# Side-chain substitutions in a minibinder against an archaeal nucleotidyltransferase domain protein

The target is a nucleotidyltransferase domain protein from Archaea: MCGYQDYKQILNNFKQLLLGKYKDSLISLVLYGSVARGTAGAESDIDLLIILKDAPAVYYERLEPVIGIELKLRESALETTAPPIFSCIVLSKEEAMENRNIFLDMIDASIILYDKNNFFKNRLKELKNRLLQLGSKKVVLEDKTWYWNLKPDIAPGEVIEL

The starting design is a 76-residue minibinder: MKLLSSEEFQDLVSKIKALAKLASHPAAKRQIYVLLEGYFKKMDEKTKEKFREELKDVIDLEEDEKGNFWFYVKKR

The predicted pose of the binder on its target:
């Protein structure tokens, strides 16, 4: 099983390349998923969230430069041990202001690699508080996967906003 | 429609070649699709012909009369 310590060097190099490219537009870089949990297999993707102050509206314009950075990273000295591919989600700061379902995967086992002014750390704190208000419970299954039961005592017809 | 510079064109070709080597990973195929949807779909026919030629040993790229496209990564 692989975790953050197995990829610490390549992730730091990726962070530095992102900072070089995006400068003040880079708000947060967050490792999540199986690598952050320490449960990654040999073929597991490295799941990353990138938050940009000024993200293009069209998604391929967001993703294309990130692909370029990853491929440049793979050409460098780290290519003697080929890392798993990065699976990146790129959000704008405005999009990340909302409580998003994908952030649920990040509450207990994410690793914040970069975070301007604690932006994402505060977003996770706010989400945790919202889950407490709802009485949310994390349900862990026999195969160690999980889901959030957001409001165990929900009434018929009741609407939950996360 | 914005024309790609020679440098941008070669950079795109290089990215797709590199991603094709990683195509055993589903994320690499998704990334190829994102790039093709963004750039190939907007190329004029002359540029599309050149693009197909540059990638002929790496991917098969098909397009229908409605502008839908799909690709197959060639096995080594």
């Amino acid at each position: 099983m692989c975790g953050y310590q197995d990829y610490k060097q390549i992730l730091n190099n990726f962070k530095q390349l992102l900072l070089g490219k995006y400068k003040d537009s880079l708000i947060s870089l967050v490792l999540y998923g199986s690598v952050a949990r320490g449960t990654a297999g040999a073929e597991s993707d490295i799941d990353l969230l990138i938050i940009l102050k000024d993200a293009p509206a069209v998604y391929y314009e967001r993703l294309e430069p990130v692909i370029g950075i990853e491929l440049k990273l793979r050409e460098s000295a780290l290519e003697t041990t080929a890392p798993p591919i990065f699976s990146c989600i790129v959000l704008s700061k405005e999009e990340a202001m909302e409580n998003r379902n994908i952030f649920l995967d990040m509450i207990d086992a994410s690793i914040i690699l970069y975070d301007k002014n604690n932006f994402f750390k505060n977003r996770l704190k706010e989400l945790k508080n919202r889950l407490l208000q709802l009485g949310s419970k994390k349900v862990v299954l026999e195969d160690k996967t999980w889901y959030w039961n957001l409001k165990p005592d929900i009434a018929p017809g009741e609407v939950i906003e996360l | 429609m914005k024309l790609l510079s020679s440098e941008e064109f070669q950079d795109l070709v290089s990215k797709i070649k590199a991603l094709a080597k990683l195509a055993s990973h589903p994320a690499a195929k998704r990334q190829i699709y994102v790039l093709l949807e963004g750039y190939f779909k907007k190329m004029d026919e002359k540029t599309k012909e050149k693009f197909r030629e540059e990638l002929k040993d790496v991917i098969d790229l098909e397009e229908d009369e409605k502008g839908n496209f799909w690709f197959y990564v060639k096995k080594r």

The target site centres on a helical surface where Tyr60, Leu63, Ile67 and Leu71 lie among charged Glu61, Glu64, Glu70 and Arg74. Beside it are Ile85 in a loop, Phe86 and Ser87 in a strand, and another loop running from Ala42 to Asp45. The binder faces this site with its first two helices and the loop between them.

Every structure and effect described here is computed, without experimental confirmation. Each variant is compared with the reference, the best design so far.

## 1. Gln31 to Lys

With Gln31 changed to Lys on the binder, predicted binding rises sharply over the starting design. From the second helix, glutamine rests against target Ile67 and hydrogen-bonds to the backbone of Phe86. Lysine does both, while also touching target Ile85 and forming a salt bridge with Glu70.

Lysine probably suits this spot because its hydrocarbon stem can cross nonpolar surface while its charged tip reaches an acid. The gain comes despite lost contacts between binder Leu19 and target Ile67, and between binder Tyr39 and target Tyr60. This variant becomes the reference.

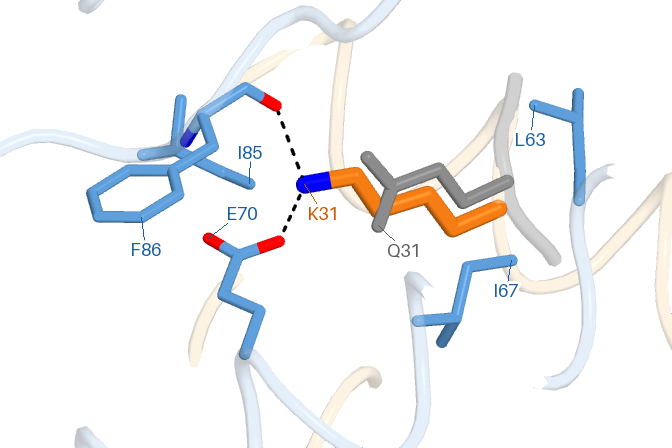
Gln31 (gray) to Lys (orange), with target Leu63, Ile67, Glu70, Ile85 and Phe86 in blue. The close-ups each come from a single predicted structure, whose polar contacts are dashed; the description keeps to bonds found in a majority of the models.

## 2. Lys15 to Asn

One would expect the Lys15 to Asn variant to bind more weakly than the reference. Lys15, in the first helix, lies against target Leu71 and pairs with Glu64. The shorter, neutral asparagine keeps only the leucine contact, which suggests that a positive charge is useful near this acid. Lys15 stays.

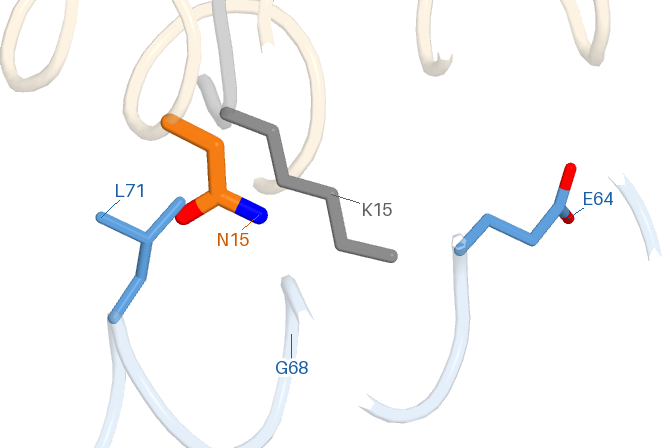
Lys15 to Asn, with target Glu64, Gly68 and Leu71.

## 3. Lys31 to Phe

Consider Lys31 to Phe. It is predicted to hurt binding severely. The ring meets target Leu63, Ile67 and Ile85, but cannot supply the salt bridge to Glu70 or the hydrogen bond to Phe86. Binder Lys15, Leu19 and Tyr39 also gain contacts, yet extra packing appears to be a poor exchange for those polar bonds. Lys31 is retained.

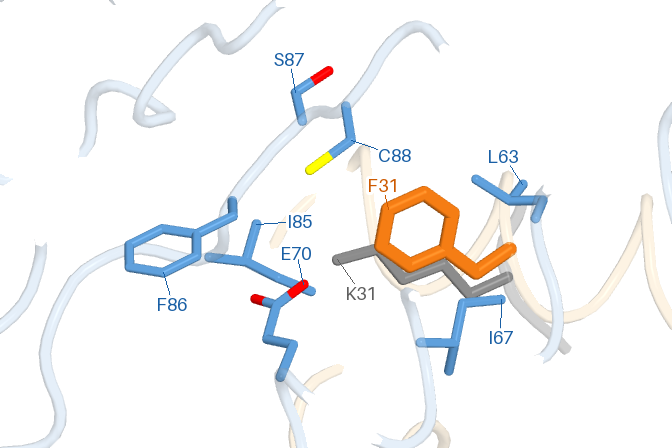
Lys31 to Phe, with target residues including Leu63, Ile67, Glu70, Ile85 and Phe86.

## 4. Glu37 to Lys

Once Glu37 to Lys is introduced, the modelled interaction weakens greatly. Glu37, in the second helix, only grazes target Tyr60, and the variant cannot be placed reliably on the target. Reversing the charge may disturb the binder's own electrostatics, but the contacts do not explain so large a loss. The reference keeps Glu37.

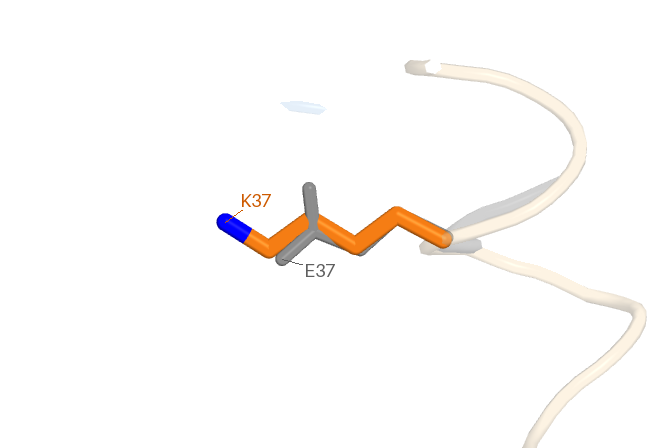
Glu37 to Lys, overlaid on the reference pose, with no target residue near enough to draw.

## 5. Tyr39 to Ala

Change Tyr39 to Ala and the design is predicted to bind much like the reference. This second-helix tyrosine leans on target Glu64, whereas alanine merely brushes Tyr60. Target Tyr60 also gains a contact with binder Leu35, while losing its contact with binder Val34 and its hydrogen bond with binder Lys42. The ring seems dispensable in this design, but the substitution is not carried forward.

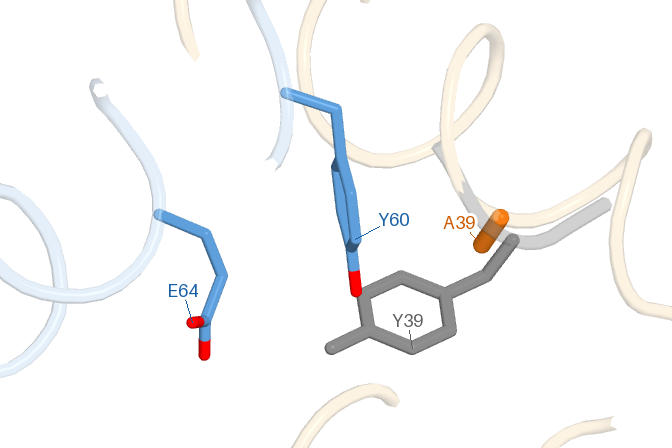
Tyr39 to Ala, with target Tyr60 and Glu64.

## 6. Val34 to Ile

Val34 to Ile on the binder leaves predicted binding about level with the reference. Valine projects from the second helix toward target Tyr60, Leu63 and Ile67. Isoleucine keeps these neighbours and extends to Tyr59. Both side chains are branched and nonpolar, and valine apparently covers the patch well enough already. Val34 remains.

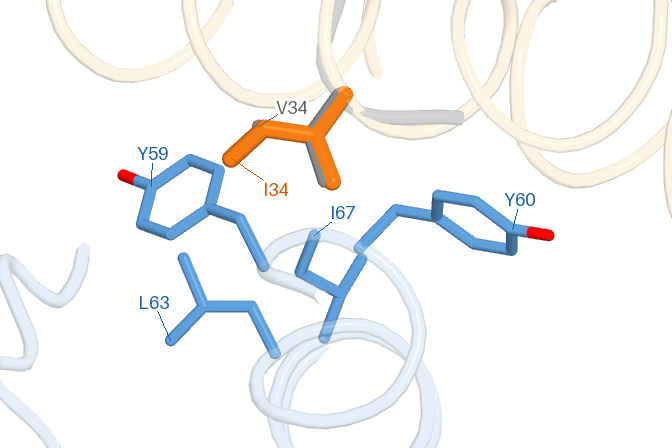
Val34 to Ile, with target Tyr59, Tyr60, Leu63 and Ile67.

## 7. Ala28 to Gly

The Ala28 to Gly variant would be expected to bind far more weakly than the reference. Either residue makes only glancing contact with target Ile85, but the variant sits differently on the target. Glycine allows more backbone freedom and favors helices less than alanine, so it may loosen the part of the second helix that helps seat the binder. Ala28 is kept.

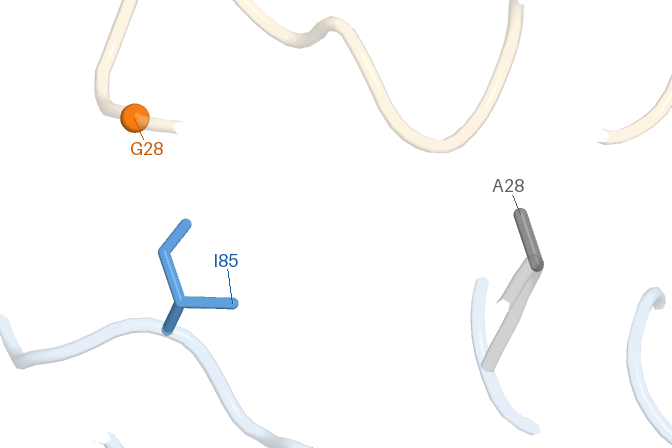
Ala28 to Gly beside target Ile85, with the reference binder overlaid on the new pose.

## 8. Leu22 to Lys

Take Leu22 to Lys. It greatly impairs predicted binding. Leucine, in the first helix, lies against target Arg74; with lysine, no dependable bound arrangement emerges. Repulsion between two positive side chains is a plausible cause, although there is no trustworthy structure to check it against. Leu22 stays.

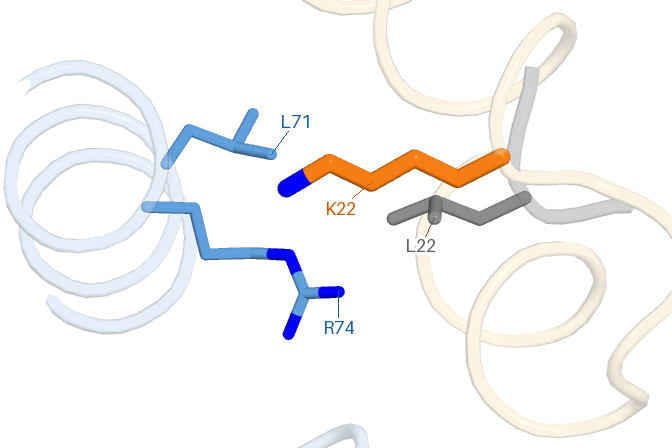
Leu22 to Lys, overlaid on the reference pose, with target Leu71 and Arg74.

## 9. His25 to Lys

Once His25 is changed to Lys, the computed interaction strengthens. Histidine sits in the binder's connecting loop and touches target Ile85. Lysine preserves that contact and reaches target Glu43, forming a salt bridge with its side chain and a hydrogen bond with its backbone.

This attachment to the acidic loop probably outweighs the contact lost between binder Leu35 and target Glu64. The variant, carrying Lys25 and Lys31, becomes the reference.

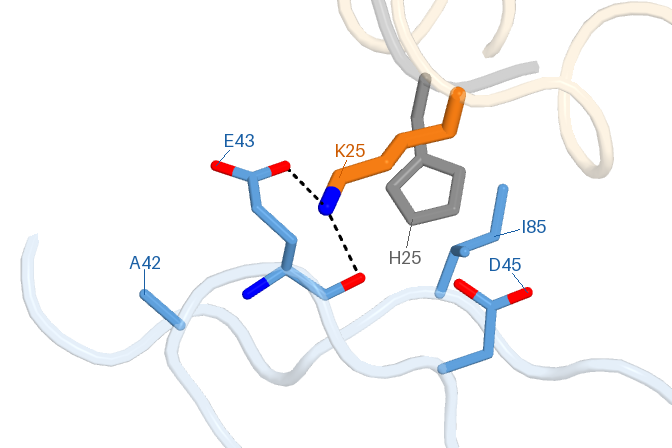
His25 to Lys, with target Ala42, Glu43, Asp45 and Ile85.

## 10. Val34 to Gln

Switch Val34 to Gln and the design ends up a weaker predicted binder. In the current reference, valine contacts target Tyr59, Tyr60, Leu63 and Ile67, of which glutamine retains only Leu63. A polar amide seems poorly matched to this hydrophobic patch.

The effects also spread: binder Lys25 loses its hydrogen bond to target Glu43, and binder Asp11 comes near the like-charged target Glu64. New packing by binder Lys15 and Ala18 does not appear to compensate, and Val34 is retained.

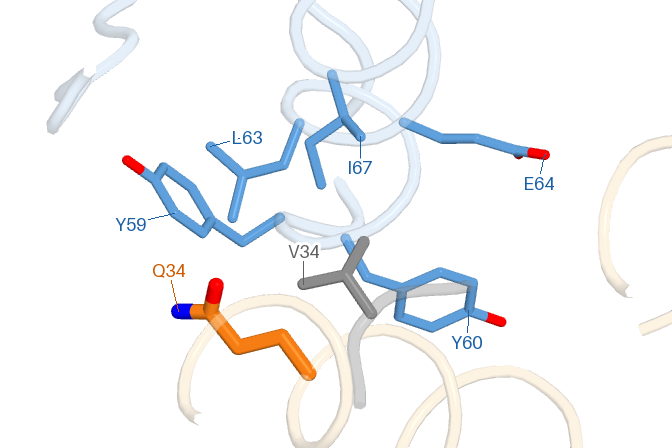
Val34 to Gln, with target Tyr59, Tyr60, Leu63, Glu64 and Ile67.

## 11. Gly38 to Ile

With Gly38 changed to Ile on the binder, predicted binding rises above the reference. Lacking a side chain, this second-helix glycine scarcely reaches target Tyr60. Isoleucine settles against both Tyr60 and Glu64, although binder Lys42 gives up its hydrogen bond to that tyrosine.

The likely benefit is that nonpolar bulk fills an empty space, and replacing glycine may also steady the helix. Ile38 joins Lys25 and Lys31 in the reference.

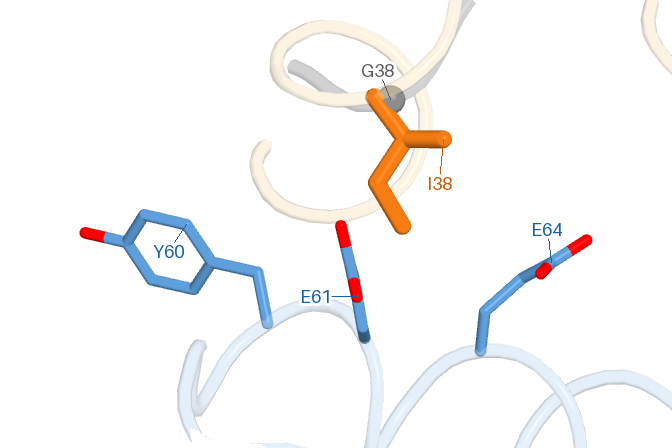
Gly38 to Ile, with target Tyr60, Glu61 and Glu64.

## 12. Arg30 to Asn

One would expect the Arg30 to Asn variant to bind about as tightly as the reference. The arginine, in the second helix, just skims target Ser87, and asparagine finds no consistent partner. There seems to be little to lose at this peripheral position. The reference is unchanged.

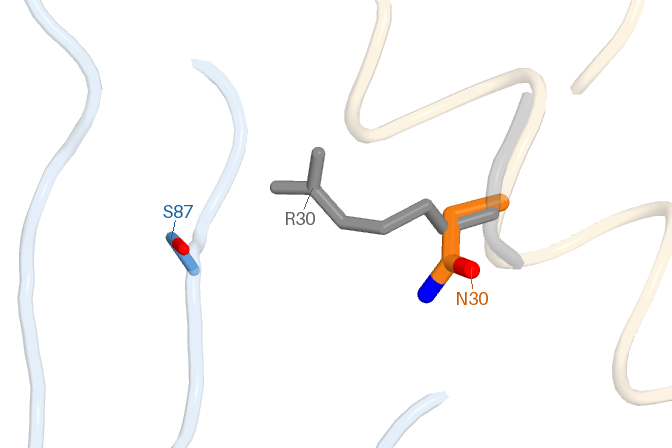
Arg30 to Asn, with target Ser87.

## 13. Lys15 to Leu

Now consider Lys15 to Leu. It is predicted to damage binding badly. In this reference, Lys15 touches target Leu71 without its earlier salt bridge to Glu64. Leucine might seem a natural partner for another leucine, yet the variant's position on the target is uncertain.

The contacts alone do not account for this. Since asparagine also lowers predicted binding, lysine's charge may matter even without a persistent ion pair. Lys15 is kept.

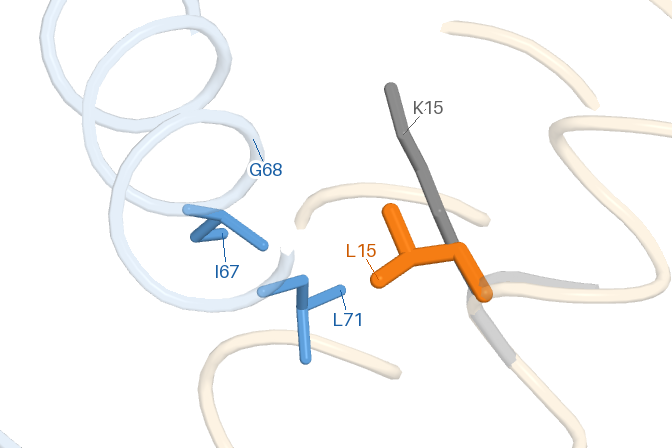
Lys15 to Leu, overlaid on the reference pose, with target Ile67, Gly68 and Leu71.

## 14. Tyr39 to Lys

Once Tyr39 to Lys is introduced, the modelled interaction weakens markedly. Tyrosine now both rests on target Glu64 and hydrogen-bonds to it, and lysine replaces these contacts with a salt bridge.

Because alanine is tolerated here in an earlier reference, loss of the ring is an incomplete explanation. Lysine itself may be unfavorable near binder Lys42, or tyrosine may matter more beside binder Ile38. Tyr39 remains.

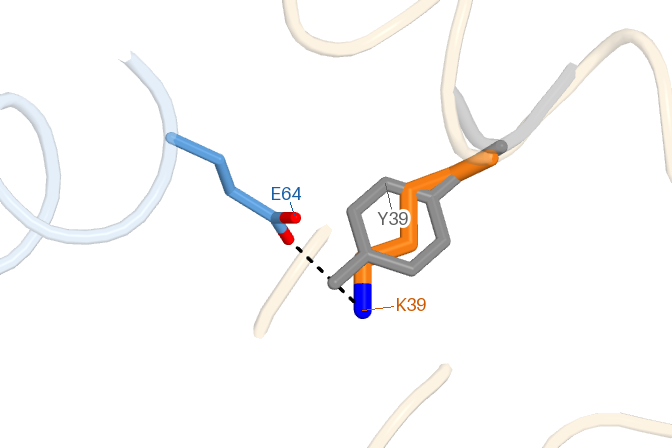
Tyr39 to Lys, with target Glu64.

## 15. Ala28 to Leu

Change Ala28 to Leu and the result is a much weaker predicted binder. Leucine makes fuller contact with target Ile85, and binder Leu35 gains contacts with target Glu64 and Ile67. However, binder Lys31 loses touch with target Ile85, and binder Lys25 loses its hydrogen bond to target Glu43.

The larger side chain may crowd the two lysines. Together with the glycine result, this suggests that the position needs a small, helix-favoring residue. Ala28 stays.

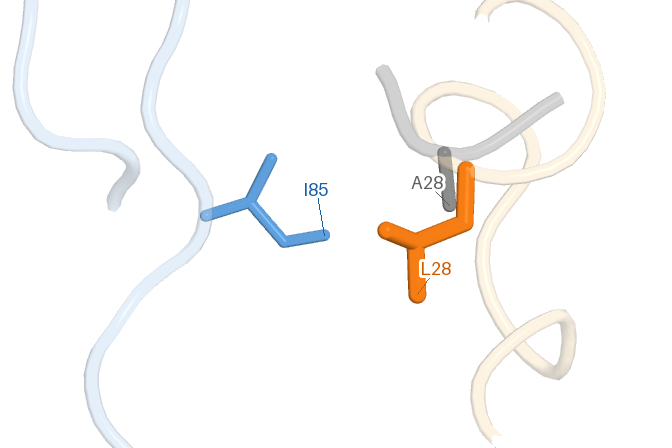
Ala28 to Leu, with target Ile85.

## 16. Leu22 to Tyr

Leu22 to Tyr on the binder leaves predicted binding essentially unchanged. Both side chains lie against target Arg74 and Ile85, while Ile85 trades a contact with binder Lys31 for one with binder Ala28. The position appears to accept a large uncharged residue, whether aliphatic or aromatic. The substitution is not adopted.

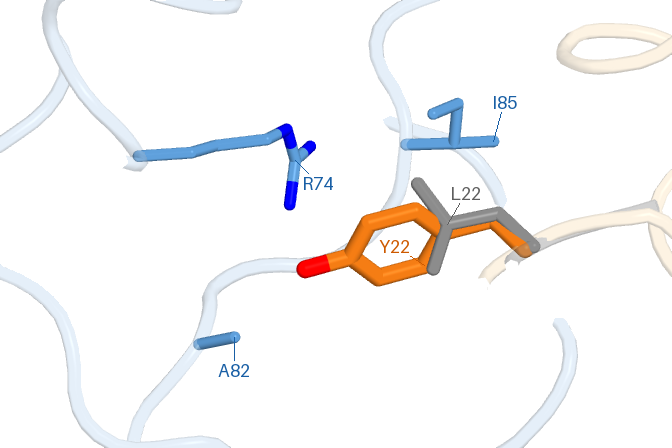
Leu22 to Tyr, with target Arg74, Ala82 and Ile85.

## What the target wants from a binder

The best design overall combines His25 to Lys, Gln31 to Lys and Gly38 to Ile: MKLLSSEEFQDLVSKIKALAKLASKPAAKRKIYVLLEIYFKKMDEKTKEKFREELKDVIDLEEDEKGNFWFYVKKR

It is predicted to bind far better than the starting design, and its interface is modelled with confidence.

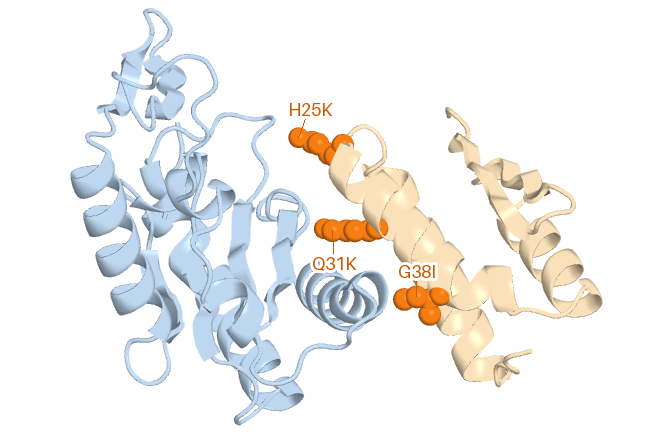
The final complex, with the target pale blue, the binder pale orange and the substituted Lys25, Lys31 and Ile38 as orange spheres.

The predictions favor long, positive side chains at binder positions 25 and 31. Both lysines lie against target Ile85, pair with an acid (Glu43 and Glu70, respectively) and hydrogen-bond to the target backbone. They also favor branched nonpolar residues along the second helix: valine or isoleucine at 34, facing target Tyr60, Leu63 and Ile67, and isoleucine at 38, facing target Tyr60 and Glu64.

Around these anchors, the favored binder keeps lysine at 15, leucine or tyrosine at 22, alanine at 28, glutamate at 37 and tyrosine at 39, although alanine at 39 is tolerated in an earlier design. Position 30 accepts arginine or asparagine.

The predictions argue against removing the charge at 15 or 31, placing a polar amide at 34, and either shrinking or enlarging Ala28. They also warn against adding positive charge merely because the site is acidic: lysine at 22, 37 or 39 sharply lowers predicted binding, even where it forms a salt bridge.